Engineer: How does a small helical binder cover a patch of exposed aromatic rings while satisfying the charges and backbone groups among them? That is the problem at this site on a bacterial DUF1905 domain-containing protein.

The target: MVFTFTAPLWLWNGKGAWHFVTLPQDESSIIRMAVPRRGWGSVRVKARVGEAVWSTSIFPDSKAGAYLLPVKAEIRNAEGLAVGEPVTVTLSLDL

The starting 75-residue minibinder: SAEEILQELYEHLQVYGFIILKNDPGITQEQLKEKLRKLAYNWERNLGKESYLTDDIKNEIQKIIDAVVEALMEQ

In silico complex, binder last:
């Protein structure tokens, strides 16, 4: 299954400078219902932003009621992404 | 390989540890270690009866948990 969405890049101002995009609620709900309850809870995905394509995982955040996509510096630098910028993401899941 | 599996565990526990800390900033180091230990235990059970779940690998998992908590809470 494939999802395309736009959401802002955000930074948690704690240690490690972790950068994320929060998947919208509708997409998060569809994924949560489609994945097995067994395993890590995280879901392997292929992500695309602009010309960058990489394999990674999305992680459930129960307080947010959504999945988080970590966006590492390599991707941010390659695509010129800035905190607060709306980012269009395509995720491919092999469920 | 065991190295690839342990590296994946390290990366996953870093992100999970961050999410836990973000959602419970008053958590103690011991409480965070316990939550990460439960996640690693569930990970081991999902790996099933594979031979790479040796005592040596379980010791490495504990070292990974300690390193993740140290990185998240001390710096």

Analyst: The binder lays its first helix across the target's strands and loops. All the structures and binding outcomes here are computed predictions, not measurements.

Engineer: The first candidate makes three binder swaps: L13→F, K22→D and E74→R. L13 grazes target W40, K22 lies against target W10 and W12 and salt-bridges D61, and E74's backbone hydrogen-bonds to target K15. What happens?

Analyst: Predicted affinity falls sharply, and no reliable pose emerges. Aspartate may repel target D61, though any of the swaps could contribute.

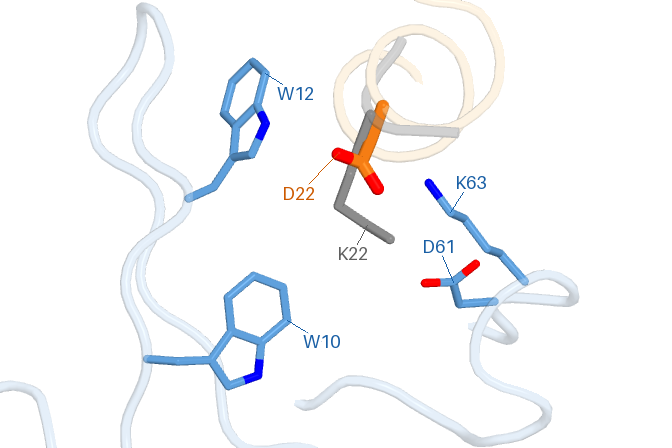
Binder K22→D, with the old side chain gray, the new one orange, and target W10, W12, D61 and K63 blue. Each close-up shows one of several predicted models, with close polar atoms joined by dashes; the text counts only contacts that most of the models share.

Engineer: What about L9→V, in the first helix, where leucine rests against target W40?

Analyst: Predicted affinity rises, making this the incumbent, the design that further swaps build on. Valine keeps the contact, while binder L13 settles against target W40 and binder W43 against target G39. A shorter side chain may let its neighbours approach.

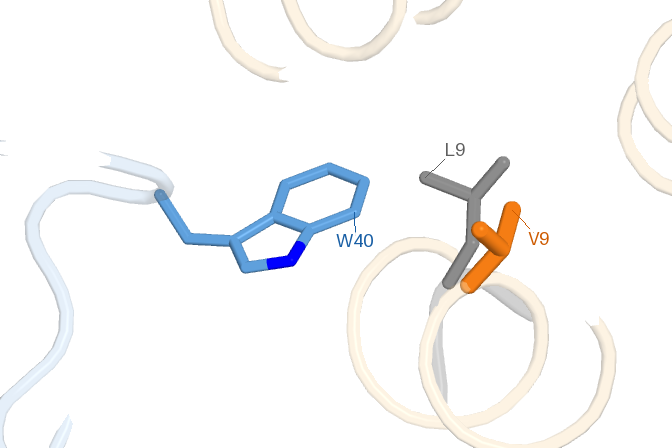
Binder L9→V beside target W40.

Engineer: A71, in the third helix, only brushes target K15. What does A71→W do?

Analyst: It leaves predicted affinity about level, so the incumbent stays. Tryptophan reaches target K15 and G16, but covering that loop apparently adds little.

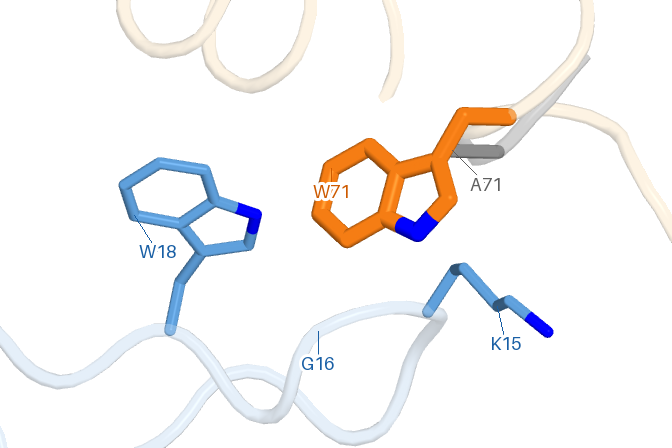
Binder A71→W with target K15, G16 and W18.

Engineer: Take E8→K, F18→Y and L21→Y together. E8 hydrogen-bonds to target W40, F18 sits among target W10, W12 and F20, and L21 has no lasting contact.

Analyst: There is a large fall in predicted affinity. Binder Y18 keeps those aromatic partners, Y21 finds none, and K8 lies near target R44. Charge repulsion or a buried hydroxyl could be responsible.

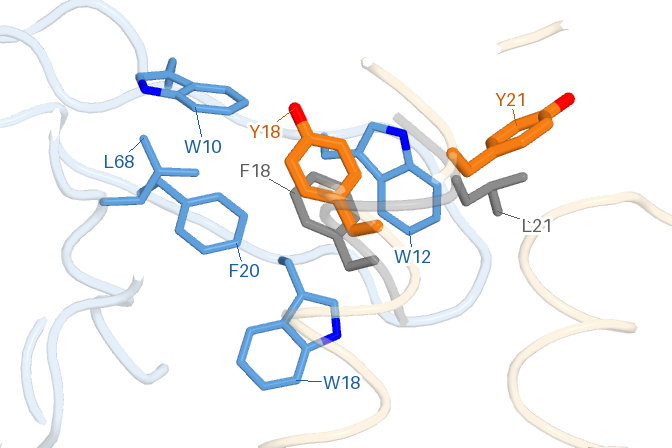
Binder F18→Y and L21→Y with target W10, W12, W18 and F20.

Engineer: And N23→L? This first-helix asparagine hydrogen-bonds to target D61 and leans on target K63.

Analyst: Predicted affinity falls steeply, with no dependable placement of the binder. Leucine cannot donate that hydrogen bond, which probably leaves the target's carboxylate poorly satisfied.

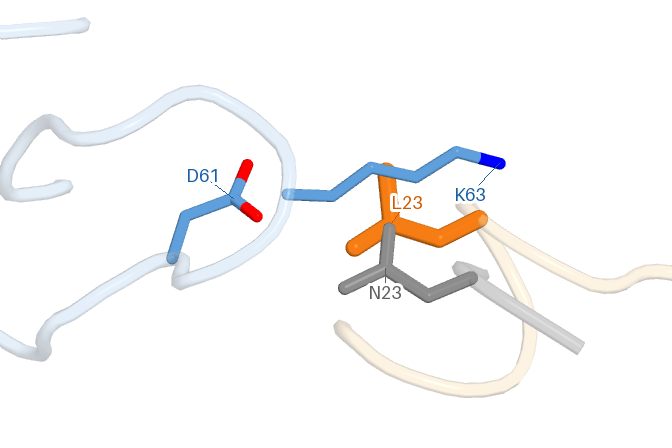
Binder N23→L beside target D61 and K63.

Engineer: Next come L13→I, F18→D and L21→I. L13 touches target W40, F18 meets the target's aromatic cluster, and L21 lacks a steady partner.

Analyst: Predicted affinity falls a long way. Binder I13 keeps target W40, I21 reaches target W12 and K15, and D18 hydrogen-bonds to the target backbone at A17 and W18. Binder Y16 loses its bond to target S42. Burying a charge among rings may cost more than the new bonds repay, but that swap isn't isolated.

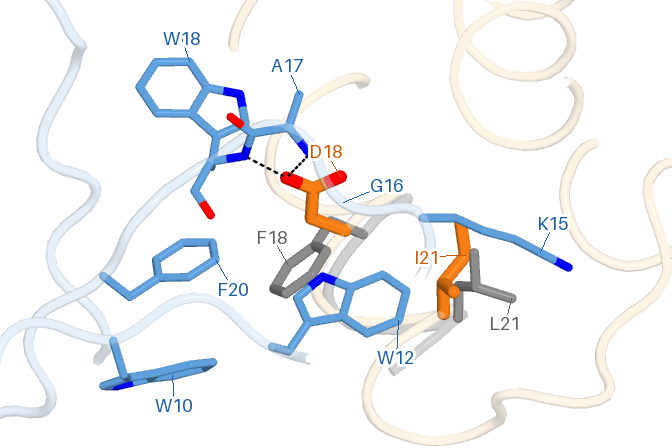
Binder F18→D and L21→I with target W12, K15, A17 and W18.

Engineer: Binder Y16, in the first helix, hydrogen-bonds to the target backbone at W40 and S42 and contacts target W40, F59 and P60. How does Y16→V fare?

Analyst: Predicted affinity falls. Valine still touches target W40 and F59, but both hydrogen bonds go and the packing around W40 rearranges. Tyrosine's reach and hydroxyl seem to hold that loop in position.

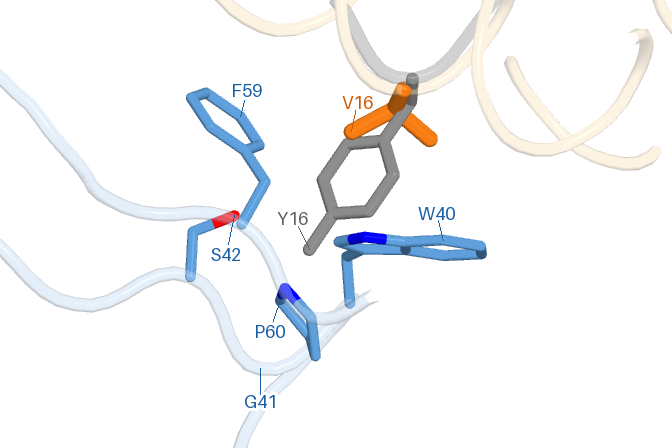
Binder Y16→V with target W40, S42, F59 and P60.

Engineer: What if N23→Q lengthens the amide that meets target D61 and K63?

Analyst: The fall in predicted affinity is large. Glutamine keeps both partners, while binder F18 loses target W10. Those contacts hardly explain so much; given the leucine result, both length and polarity may matter.

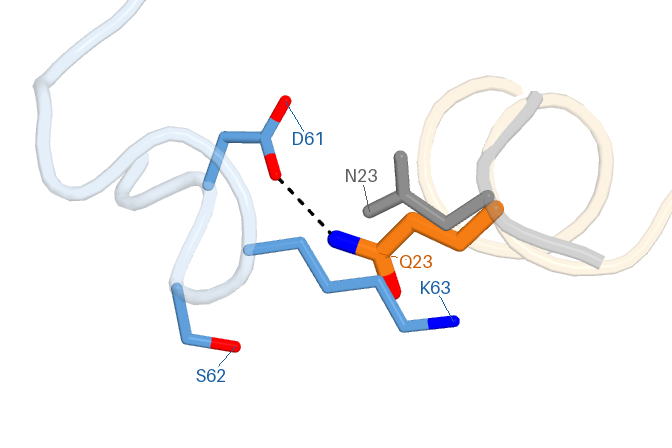
Binder N23→Q with target D61, S62 and K63.

Engineer: And A71→R, at the alanine that skims target K15?

Analyst: Predicted affinity barely moves. Arginine finds no stable partner, which suggests, as tryptophan does, that this position is peripheral.

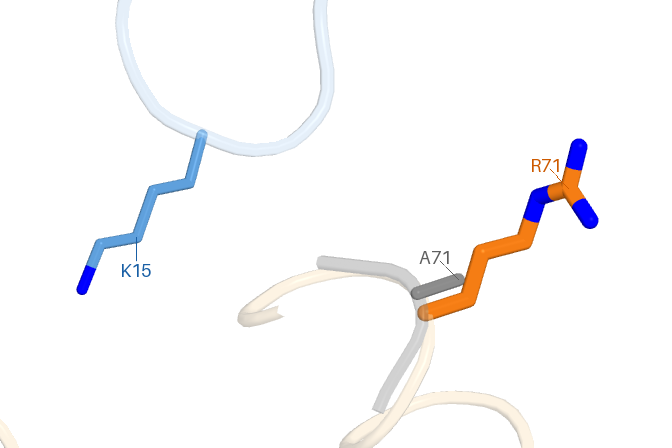
Binder A71→R near target K15.

Engineer: Binder H12, in the first helix, nestles against target W40 and F59 and hydrogen-bonds to target S42. What comes of H12→L?

Analyst: A steep fall in predicted affinity. Leucine touches both rings but cannot bond to the serine, so hydrophobic contact alone appears insufficient here.

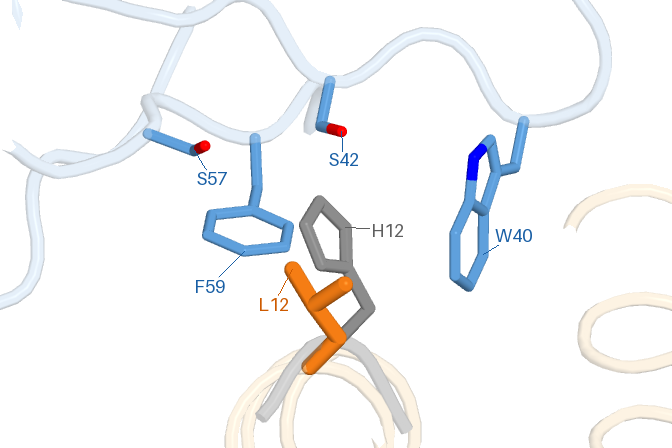
Binder H12→L with target W40, S42 and F59.

Engineer: A turn further along, V15 contacts target W18, F20 and F59. What about V15→E?

Analyst: Predicted affinity falls heavily, and the pose becomes uncertain. Glutamate would probably have to shed its water among those rings without a compensating charge.

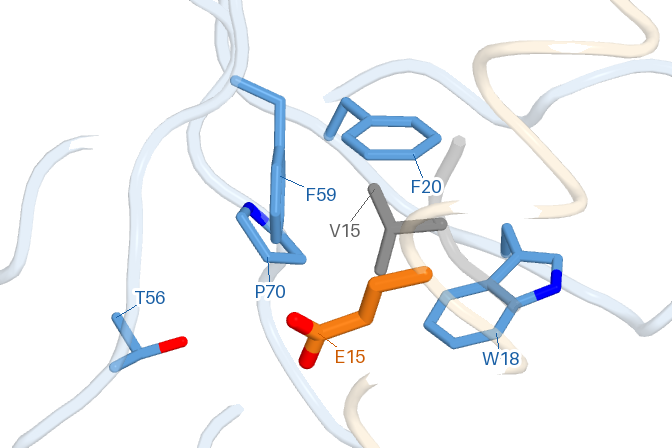
Binder V15→E with target W18, F20, F59 and P70.

Engineer: Another candidate combines L13→F, F18→N and L39→A. L13 rests on target W40, second-helix L39 grazes it, and F18 faces target W10, W12 and F20.

Analyst: Predicted affinity falls far below the incumbent's, with no convincing complex. A polar amide among rings, or crowding at binder position 13, could explain it, but the effects can't be separated.

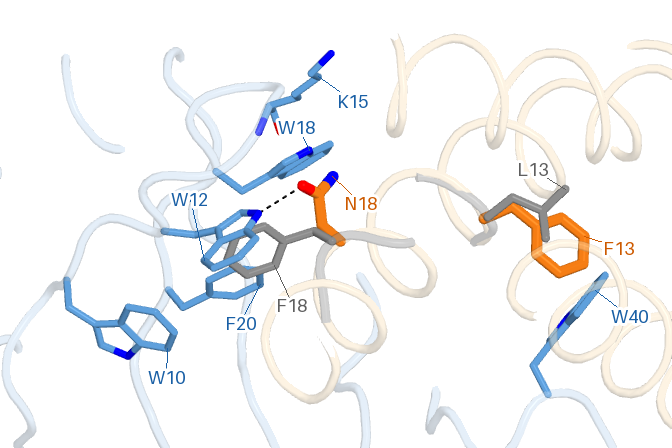
Binder F18→N and L13→F with target W10, W12, F20 and W40.

Engineer: What about F18→V alone, replacing the ring that meets target W10, W12 and F20?

Analyst: Predicted affinity rises sharply, and this becomes the incumbent. Valine contacts target W12, W18 and F20. Binder V15 trades target F20 for P70, and binder L72 reaches target W12. A compact, nonpolar side chain plausibly seats the helix better on a surface already crowded with rings.

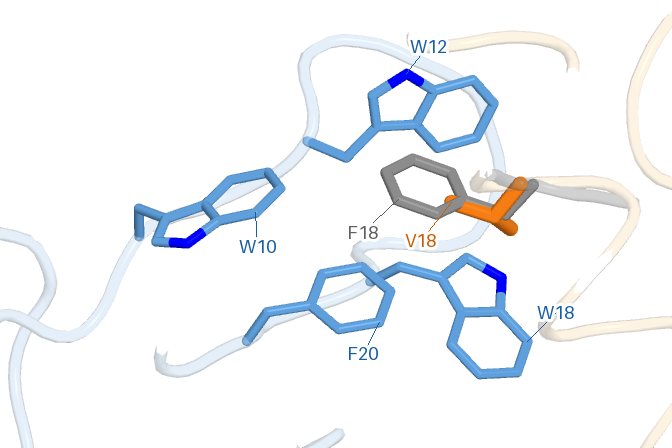
Binder F18→V with target W10, W12, W18 and F20.

Engineer: Now consider E8→Q, L39→Y and L72→F. E8 hydrogen-bonds to target W40, L39 brushes it, and third-helix L72 lies on target W12.

Analyst: Together they make predicted affinity fall. Binder Y39 meets target W40 and F72 spreads over target W12, K15 and W18, but Q8 loses the hydrogen bond. That loss, or the added bulk, may outweigh the extra contact.

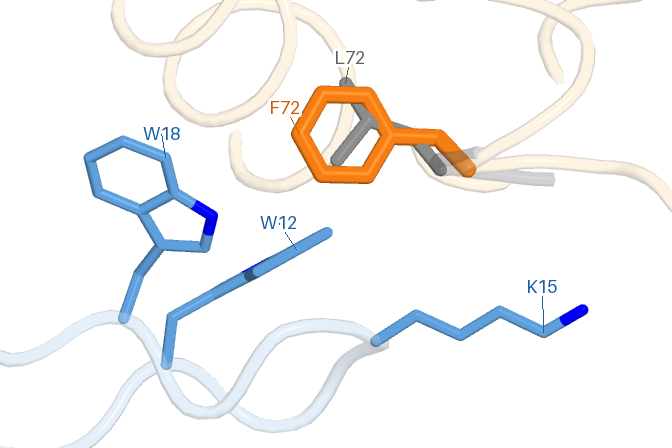
Binder L72→F with target W12, K15 and W18.

Engineer: In the second helix, N46 now scarcely reaches target G39. Does N46→D matter?

Analyst: Predicted affinity is essentially unchanged, and the swap isn't kept. Aspartate hydrogen-bonds to the backbone of target G39, perhaps merely replacing a bond to water.

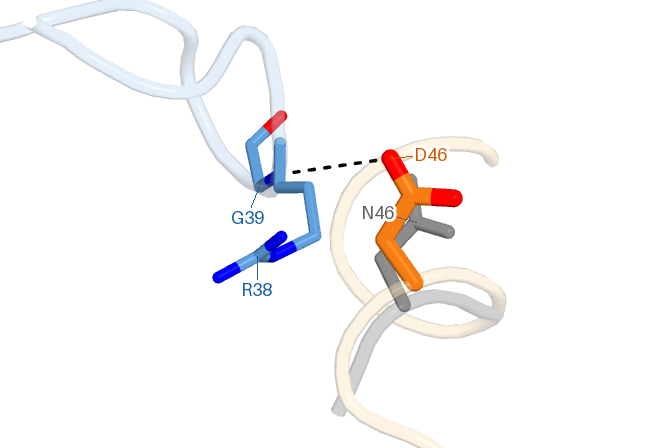
Binder N46→D beside target R38 and G39.

Engineer: How about V9→Y, A40→I and W43→T? Binder V9 contacts target W40, binder A40 grazes it, and binder W43 covers target G39 and W40.

Analyst: Predicted affinity holds roughly steady, so the incumbent remains. Each replacement keeps its predecessor's contacts. This flank may tolerate varied sizes, or opposing effects may cancel.

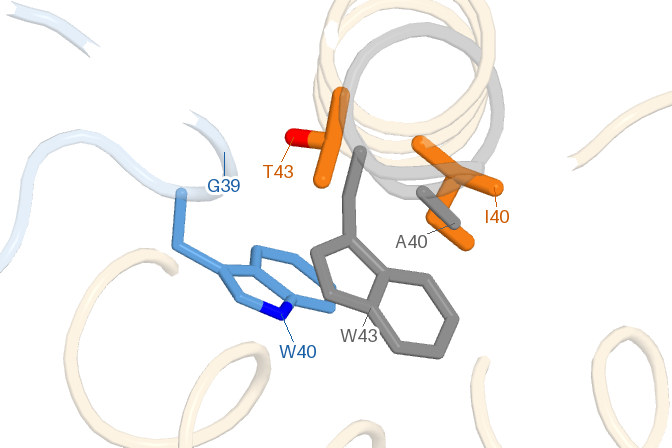
Binder W43→T and A40→I with target G39 and W40.

Engineer: E74, in the binder's tail, hydrogen-bonds through its backbone to target K15. What follows from E74→G?

Analyst: No appreciable change in predicted affinity. Glycine makes the same backbone bond, so the side chain looks dispensable.

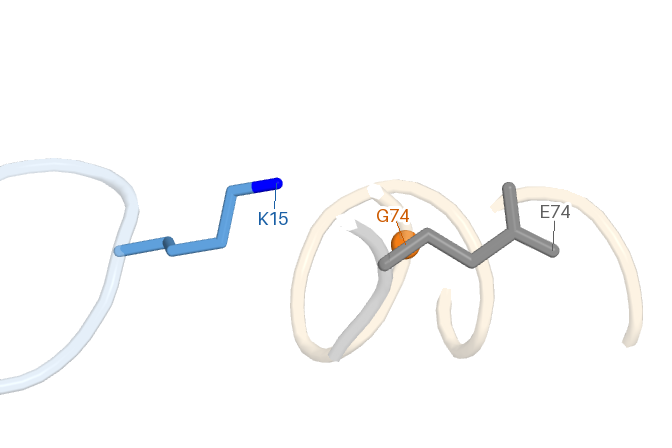
Binder E74→G beside target K15.

Engineer: And A71→E, putting an acid where alanine lightly touches target K15?

Analyst: Predicted affinity stays about the same, and alanine remains. Glutamate only skims the lysine and forms no salt bridge, consistent with a position that contributes little.

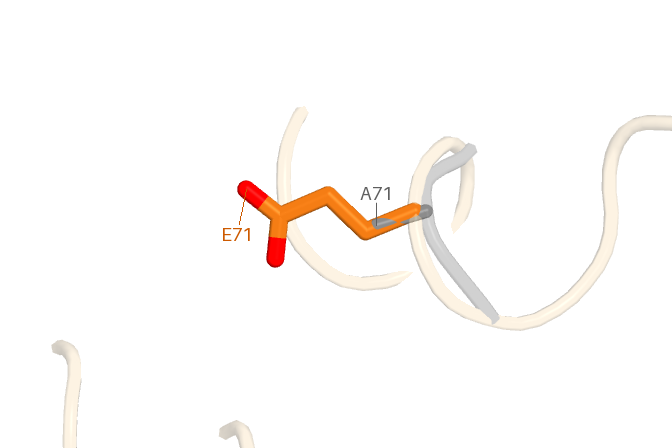
Binder A71→E, with no target residue near enough to draw.

Engineer: Take W43→A, E44→L and N46→D in the second helix. W43 lies against target G39 and W40, E44 has no persistent contact, and N46 brushes target G39.

Analyst: Predicted affinity rises, and all three are carried forward. Binder A43 contacts target W40, as E8, L39 and A40 now do, while L44 grazes it and D46 rests on target G39. Removing bulk may let the helices close around the target's tryptophan. N46→D alone is neutral, but no single swap can take the credit.

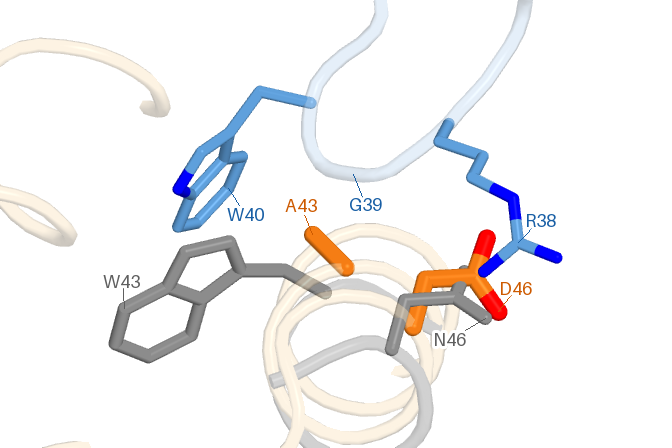
Binder W43→A and N46→D with target R38, G39 and W40.

Engineer: Which design comes out best overall?

Analyst: The one carrying L9→V, F18→V, W43→A, E44→L and N46→D. Its predicted affinity is far above the start's, and its interface is modelled with confidence.

Its sequence: SAEEILQEVYEHLQVYGVIILKNDPGITQEQLKEKLRKLAYNALRDLGKESYLTDDIKNEIQKIIDAVVEALMEQ

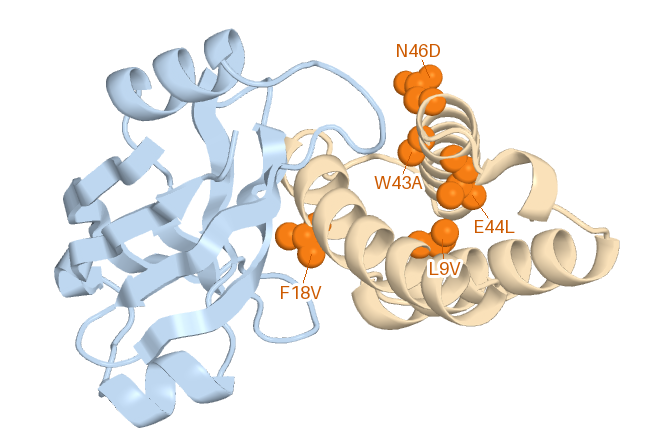
The final complex, with the target pale blue, the binder pale orange, and side chains that differ from the start as orange spheres.

Engineer: So what does this target want from a binder?

Analyst: The predictions favor a first helix that carries the interface with compact hydrophobic groups and precisely placed polar ones. Valines at binder positions 15 and 18 suit the aromatic surface of target W12, W18, F20 and F59. Binder H12 and Y16 combine ring packing with hydrogen bonds to the target's W40–S42 loop. Binder N23 offers a short amide to target D61, and K22 adds a salt bridge, though its value is never isolated.

Around target W40, they favor valine at binder position 9 and the combination of A43, L44 and D46, while positions 71 and 74 appear permissive. They argue against charge at 15, probably against polar groups at 18, and against lengthening N23 or trading the hydrogen bonds at 12, 16 and 23 for purely hydrophobic side chains.